Biochemist: The site on this DUF1579 domain-containing protein from Flavobacteriales is made of strands and loops, with greasy side chains beside charged ones and exposed backbone. How does a minibinder cover the nonpolar surface while satisfying the polar groups?

The target is: MLLLAAALFTGALANAQNNSPATPCKCCTAPHRSFDFWLGEWEVTNPQGKLAGHNRITMEQDSCVLAEHWTGNGGKFTGTSLNFFDEGDQQWHQTWTDNQGGSLLLAGRMINGSMVLDDKSSTGNTETYNRITWTPNSDGTVRQHWEKTEDGGKTWATLFDGTYKHP

The starting binder, 82 residues long, is: MTLLEKLLELEKKGDFNEEDKELFKELMGPPKEIAKANGMTVDEFFTSPAQYIGMNDPDFKKAVKVFPKLARLALKIEERKQ

This is the structural model for those sequences.
């Protein structure tokens, strides 16, 4: 009888466990968390093992935004980005701007375990556009691969290929 | 493997014809010059030019335009090979 009464309360708890819990965090869904592997403090090196810079990615706006702060080696080049999942278009977006007047407006999604963003839609140029791919590795490093096409994605030039490691 | 490493491997294996050799030599001129002028190695030009050249720099624009031509040369040789 006590076990059957506990089973009824367990039944209510099981219903609560079987339902996604109601949560106050509007940006805590699985798509919102898919870029979390990029959070933290990073030392970034190029394929030749040279320091390219340091990056700091923080969670902001009640988990709705990943904010990037890049400092290039030597401290002269800097940039920042805001990264967010837009439920309206079901895409991740990055808005990058830097201290040399450059900008990128990227959008995309997770593809085969990597975050893949490009600026094709924001520029409206189907022939010439940027693509950046972030790949989390099992050892806790992240690869960031920035490429540009001039022929609609038939061939790609590498503009940056960096390995992120925690200091 | 970088685009440069790919092309050098094809050249070393004897997969270049005479036209390929002349075009490769011509196309490698600007990469070598841009790398030297911007304090990077040629290998870095093929992996990380943006580390040394800002997006608005004329040399960055040159770097981007050279890569498709080299990539097409590599594809042409690969397709002819097998």

Structural biologist: The structures and binding outcomes here are all computed, and none comes from measurement. The binder uses helix 3, helix 4 and the loop between them. Its Thr47 and Ala50 form backbone hydrogen bonds with target Asp161 and Leu159, its Met55 lies against target Leu104 and Trp146, and its Glu44 forms a salt bridge with target Lys50.

Biochemist: Each step is compared with the parent sequence, the best design so far. What does Q51M/F67A do?

Structural biologist: It is predicted to weaken binding greatly. In the parent, loop residue Gln51 hydrogen-bonds to target Asn46 and the backbone of target Leu51, while Phe67 in helix 4 rests on target Ala157. The variant has no reliable placement. Methionine cannot replace those hydrogen bonds, but this step cannot separate the two mutations.

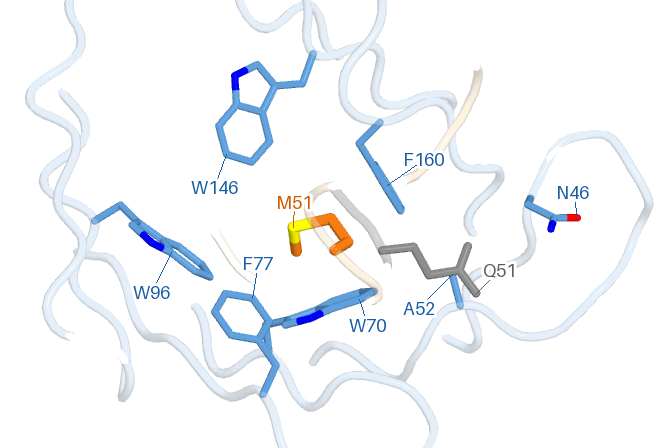
Q51M near target Asn46, Ala52 and Phe160, with the old side chain gray, the new one orange and target residues blue. Each close-up shows one of several predicted models, with close polar atoms joined by dashes; some don't hold up in repeat predictions, and the text doesn't count them.

Biochemist: What about F46Y, in helix 3?

Structural biologist: Predicted affinity falls sharply. Binder Phe46 only grazes target Thr158, and with tyrosine the binder's position becomes uncertain. So slight a contact does not explain the loss; perhaps the added hydroxyl disturbs the binder's own packing.

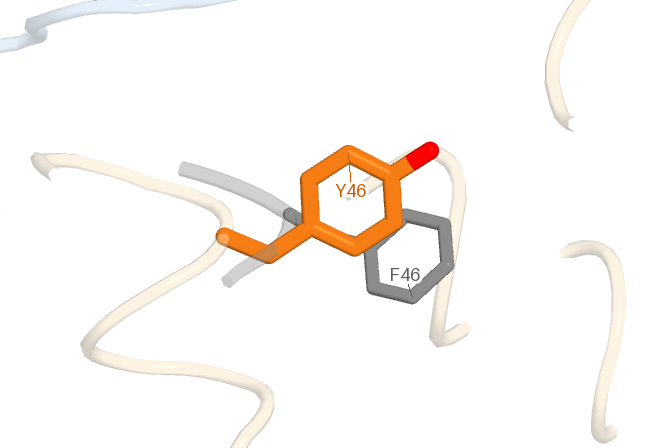
F46Y, with no target residue near enough to draw.

Biochemist: And G54P, in the loop?

Structural biologist: Predicted affinity rises, and G54P enters the parent sequence. Glycine hardly reaches target Gln100, whereas the proline ring sits against it. Proline also restricts the backbone, which may lower the cost of ordering the loop.

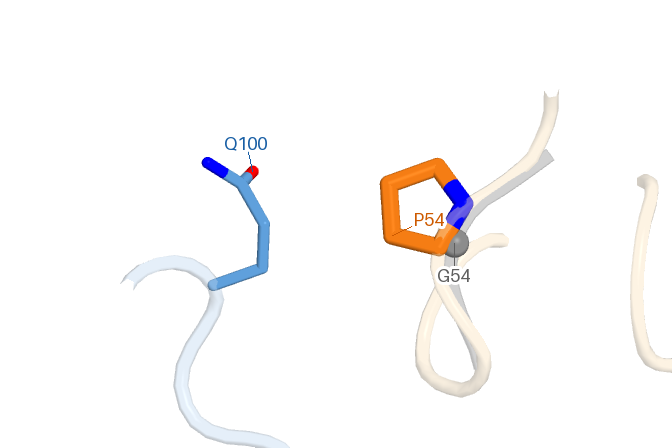
G54P beside target Gln100.

Biochemist: What happens with F67A alone?

Structural biologist: Predicted affinity is about the same, so the parent keeps Phe67. Alanine still contacts target Ala157, although binder Pro68 loses touch with target Glu150. The ring seems dispensable, which points to Q51M as the likely problem in the first step, though that variant lacks Pro54.

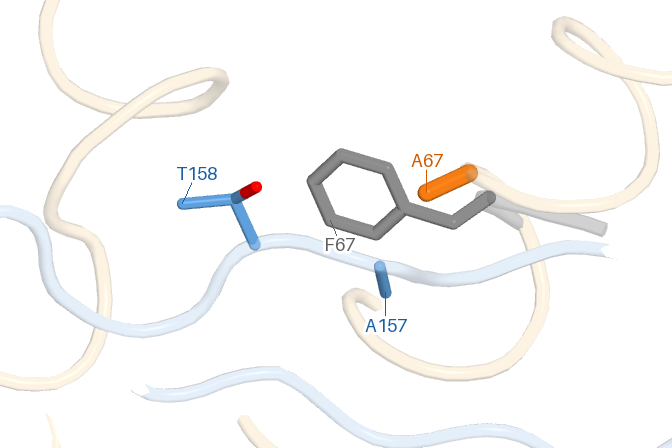
F67A beside target Ala157 and Thr158.

Biochemist: How does the loop mutation S48T fare?

Structural biologist: Predicted affinity is far lower. Binder Ser48 lightly touches two target segments, Asn46 to Gln48 and Leu159 to Asp161. The threonine variant yields no trustworthy complex, so I can only infer that a branch at the beta carbon crowds this spot or strains the loop.

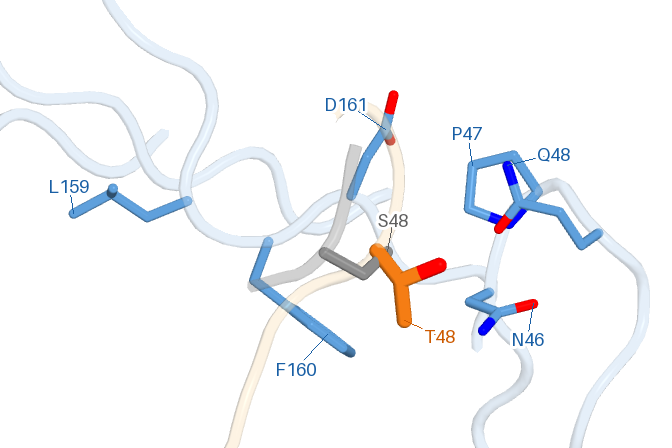
S48T overlaid on the parent's pose, among target Asn46, Pro47, Phe160 and Asp161.

Biochemist: And S48N/F67L?

Structural biologist: This pair is predicted to strengthen binding, and both mutations join the parent sequence. Binder Asn48 nestles against target Phe160 and Asp161 and hydrogen-bonds to the latter's backbone, a good partner for an amide. Leu67 only brushes target Ala157 to Leu159. Among other changes, binder Thr47 gains a backbone hydrogen bond with target Phe160, and binder Pro68 reaches target Ala157. The asparagine's contacts are suggestive, but neither mutation is tested alone.

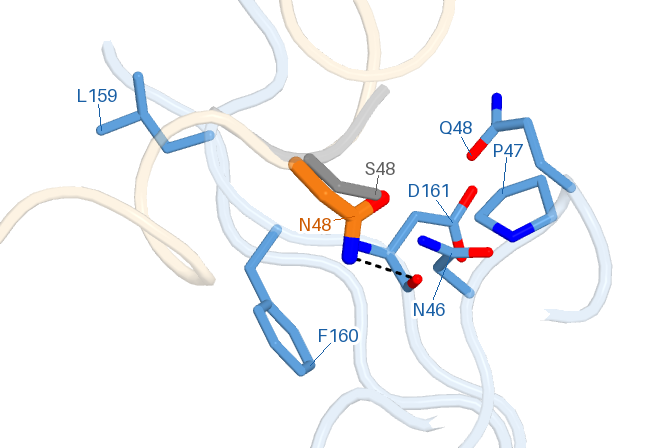
S48N among target Asn46, Leu159, Phe160 and Asp161.

Biochemist: What does L67K do?

Structural biologist: It is predicted to weaken binding severely. The leucine lies near target Ala157 and Leu159, and the lysine variant cannot be placed with confidence. Phenylalanine, alanine and leucine are all accommodated, so the trouble is probably a charge in nonpolar surroundings.

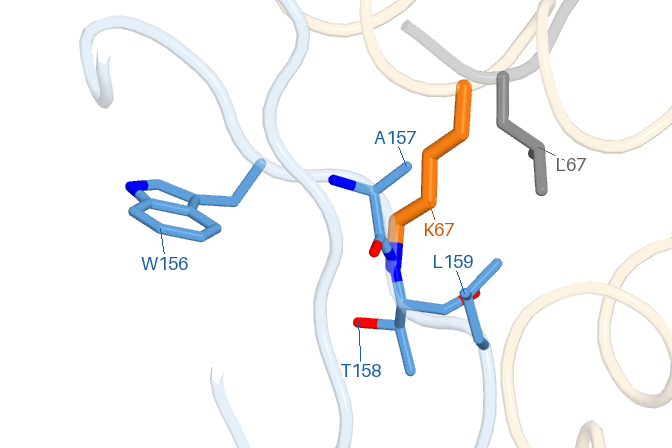
L67K overlaid on the parent's pose, near target Trp156, Ala157 and Leu159.

Biochemist: How about T47E/F60I, in helices 3 and 4?

Structural biologist: Predicted affinity falls steeply. In the parent, Thr47 touches target Pro47, hydrogen-bonds to target Gln48 and pairs its backbone with target Phe160 and Asp161, while Phe60 leans on target Trp146. No dependable arrangement emerges for the variant. A new charge beside the backbone pairing, the lost aromatic ring, or both could be responsible.

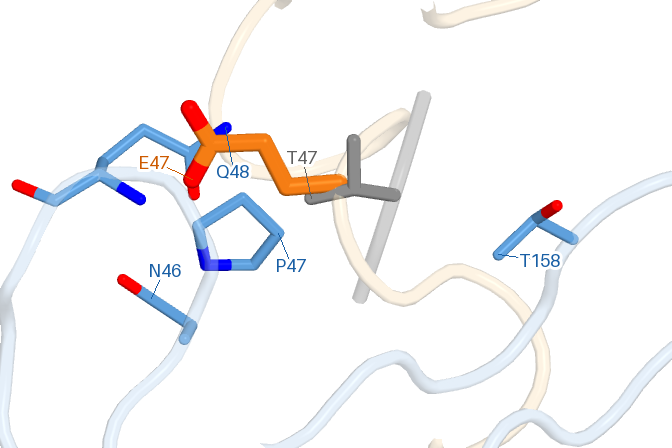
T47E overlaid on the parent's pose, near target Asn46, Pro47 and Gln48.

Biochemist: And T47I by itself?

Structural biologist: Predicted affinity is lower, so threonine stays. Isoleucine contacts target Pro47 and Gln48, but the hydrogen bonds at this position disappear, including the backbone pairing. Binder Glu44 also loses its hydrogen bond to target Asn46. New contacts, such as binder Met55 with target Trp96, apparently do not compensate. The bulkier, nonpolar side chain may push helix 3 out of place.

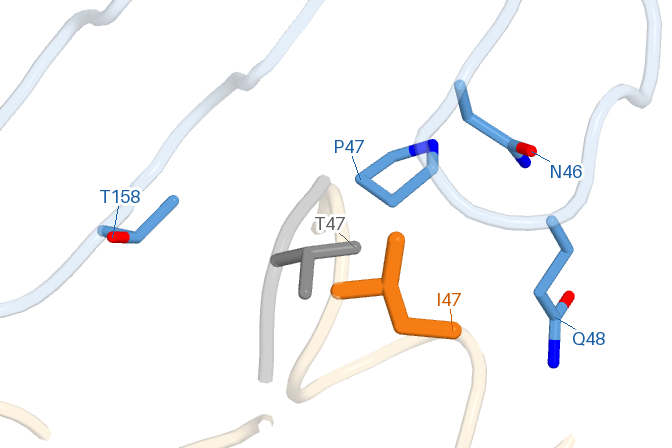
T47I near target Asn46, Pro47 and Gln48.

Biochemist: What comes of P68L, in helix 4?

Structural biologist: Predicted affinity is higher, and Leu68 is carried forward. Proline contacts target Glu150 and Ala157; leucine keeps both and adds target Thr149 and Trp156. The longer side chain probably buries more surface, and replacing proline may also ease the helix geometry.

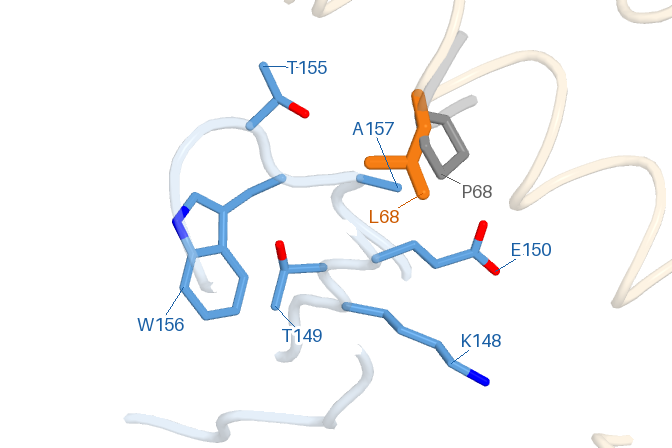
P68L among target Thr149, Glu150, Trp156 and Ala157.

Biochemist: And the charge reversal K65E, in the same helix?

Structural biologist: Predicted affinity is essentially unchanged, and the parent retains lysine. Binder Lys65 forms a salt bridge with target Glu150, whereas glutamate makes no consistent contact. The bridge seems to be worth little, as is common when water competes for both charges.

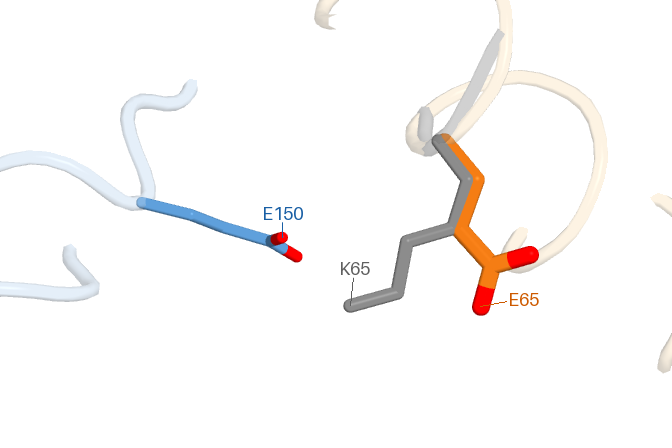
K65E near target Glu150.

Biochemist: Back in helix 3, what does T47N do?

Structural biologist: It leaves predicted affinity about level and is not adopted. Asparagine keeps the contact with target Pro47 and the backbone bond to target Asp161. It loses the bonds to target Gln48 and Phe160, and binder Asp43 also loses its backbone bond to Gln48. Set beside isoleucine, this suggests that the pairing with Asp161 matters more than the bonds to Gln48.

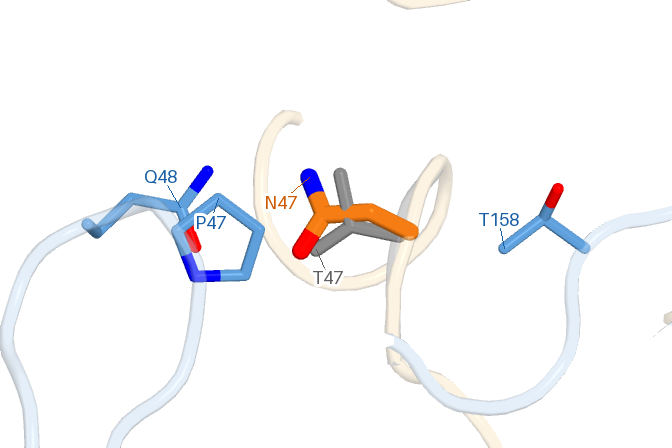
T47N near target Pro47, Gln48 and Thr158.

Biochemist: What about F16L, in an earlier loop of the binder?

Structural biologist: There is a large fall in predicted affinity. Neither residue has a lasting contact with the target, yet the binder docks differently. Direct contacts cannot explain this; Phe16 may support the fold that presents the binding surface.

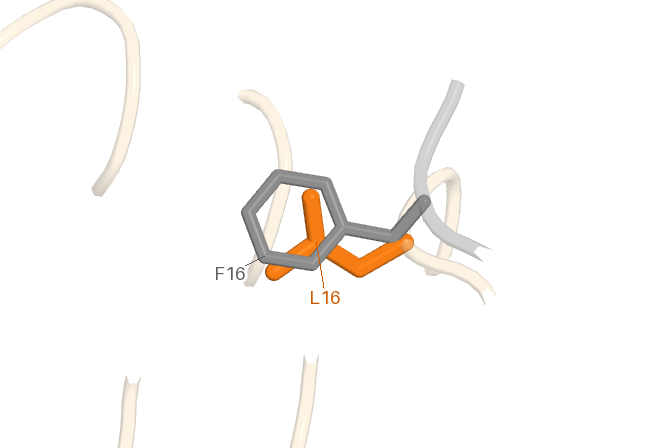
F16L with the parent binder overlaid on the variant's pose, and no target residue near enough to draw.

Biochemist: How does R72K, in helix 4, compare?

Structural biologist: Predicted affinity holds steady, and arginine remains. Both side chains lie against target Thr155, so the contact probably needs nothing specific to arginine's guanidinium group.

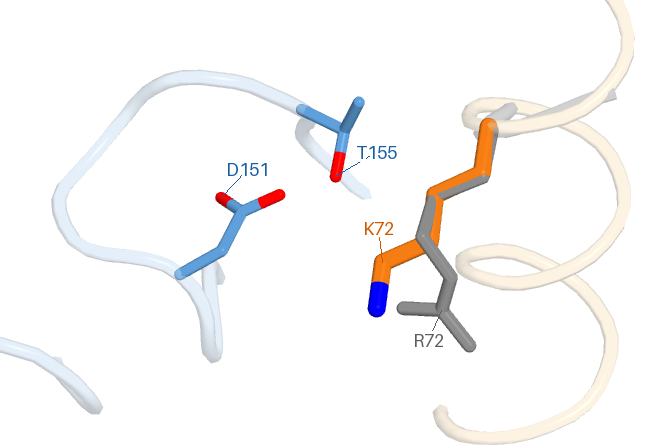
R72K near target Asp151 and Thr155.

Biochemist: And F60Y?

Structural biologist: Predicted affinity hardly moves, so the parent sequence stands. Binder Phe60 contacts target Trp146 and Leu159, while tyrosine keeps only Leu159. Binder Asn56 gains a hydrogen bond to the backbone of target Gln100, and the two changes may offset each other.

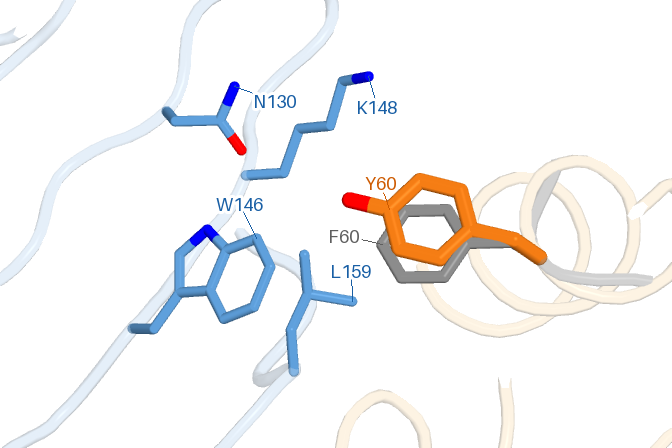
F60Y among target Trp146, Lys148 and Leu159.

Biochemist: Which design ranks highest overall?

Structural biologist: The one carrying S48N/G54P/F67L/P68L, with a confidently modelled interface and far higher predicted affinity than the start.

Its sequence is: MTLLEKLLELEKKGDFNEEDKELFKELMGPPKEIAKANGMTVDEFFTNPAQYIPMNDPDFKKAVKVLLKLARLALKIEERKQ

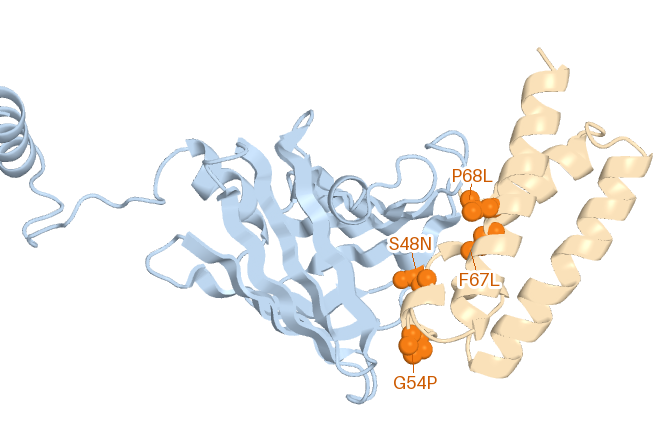
The whole final complex, with the target pale blue, the binder pale orange and the side chains that differ from the start as orange spheres.

Biochemist: So what does this target want from a binder?

Structural biologist: The predictions favor a binder whose residues 47 to 51 hydrogen-bond along the target strand from Leu159 to Asp161 and to nearby polar groups. That means a small, neutral, polar residue at 47, threonine or asparagine, and probably glutamine at 51. Asparagine at 48 is favored together with leucine at 67. Proline suits 54, against target Gln100.

Around that center, they favor nonpolar cover: leucine at 68 reaching target Trp156 and Ala157, and a nonpolar residue at 67, with either phenylalanine or tyrosine accepted at 60. Binder Glu44, Ala50 and Met55 also make prominent contacts, though no step tests them. Positions 65 and 72 tolerate the mutations tried.

The predictions argue against threonine at 48, isoleucine at 47 and lysine at 67. They also favor leaving binder Phe16 and Phe46 alone, even though these make little or no contact with the target.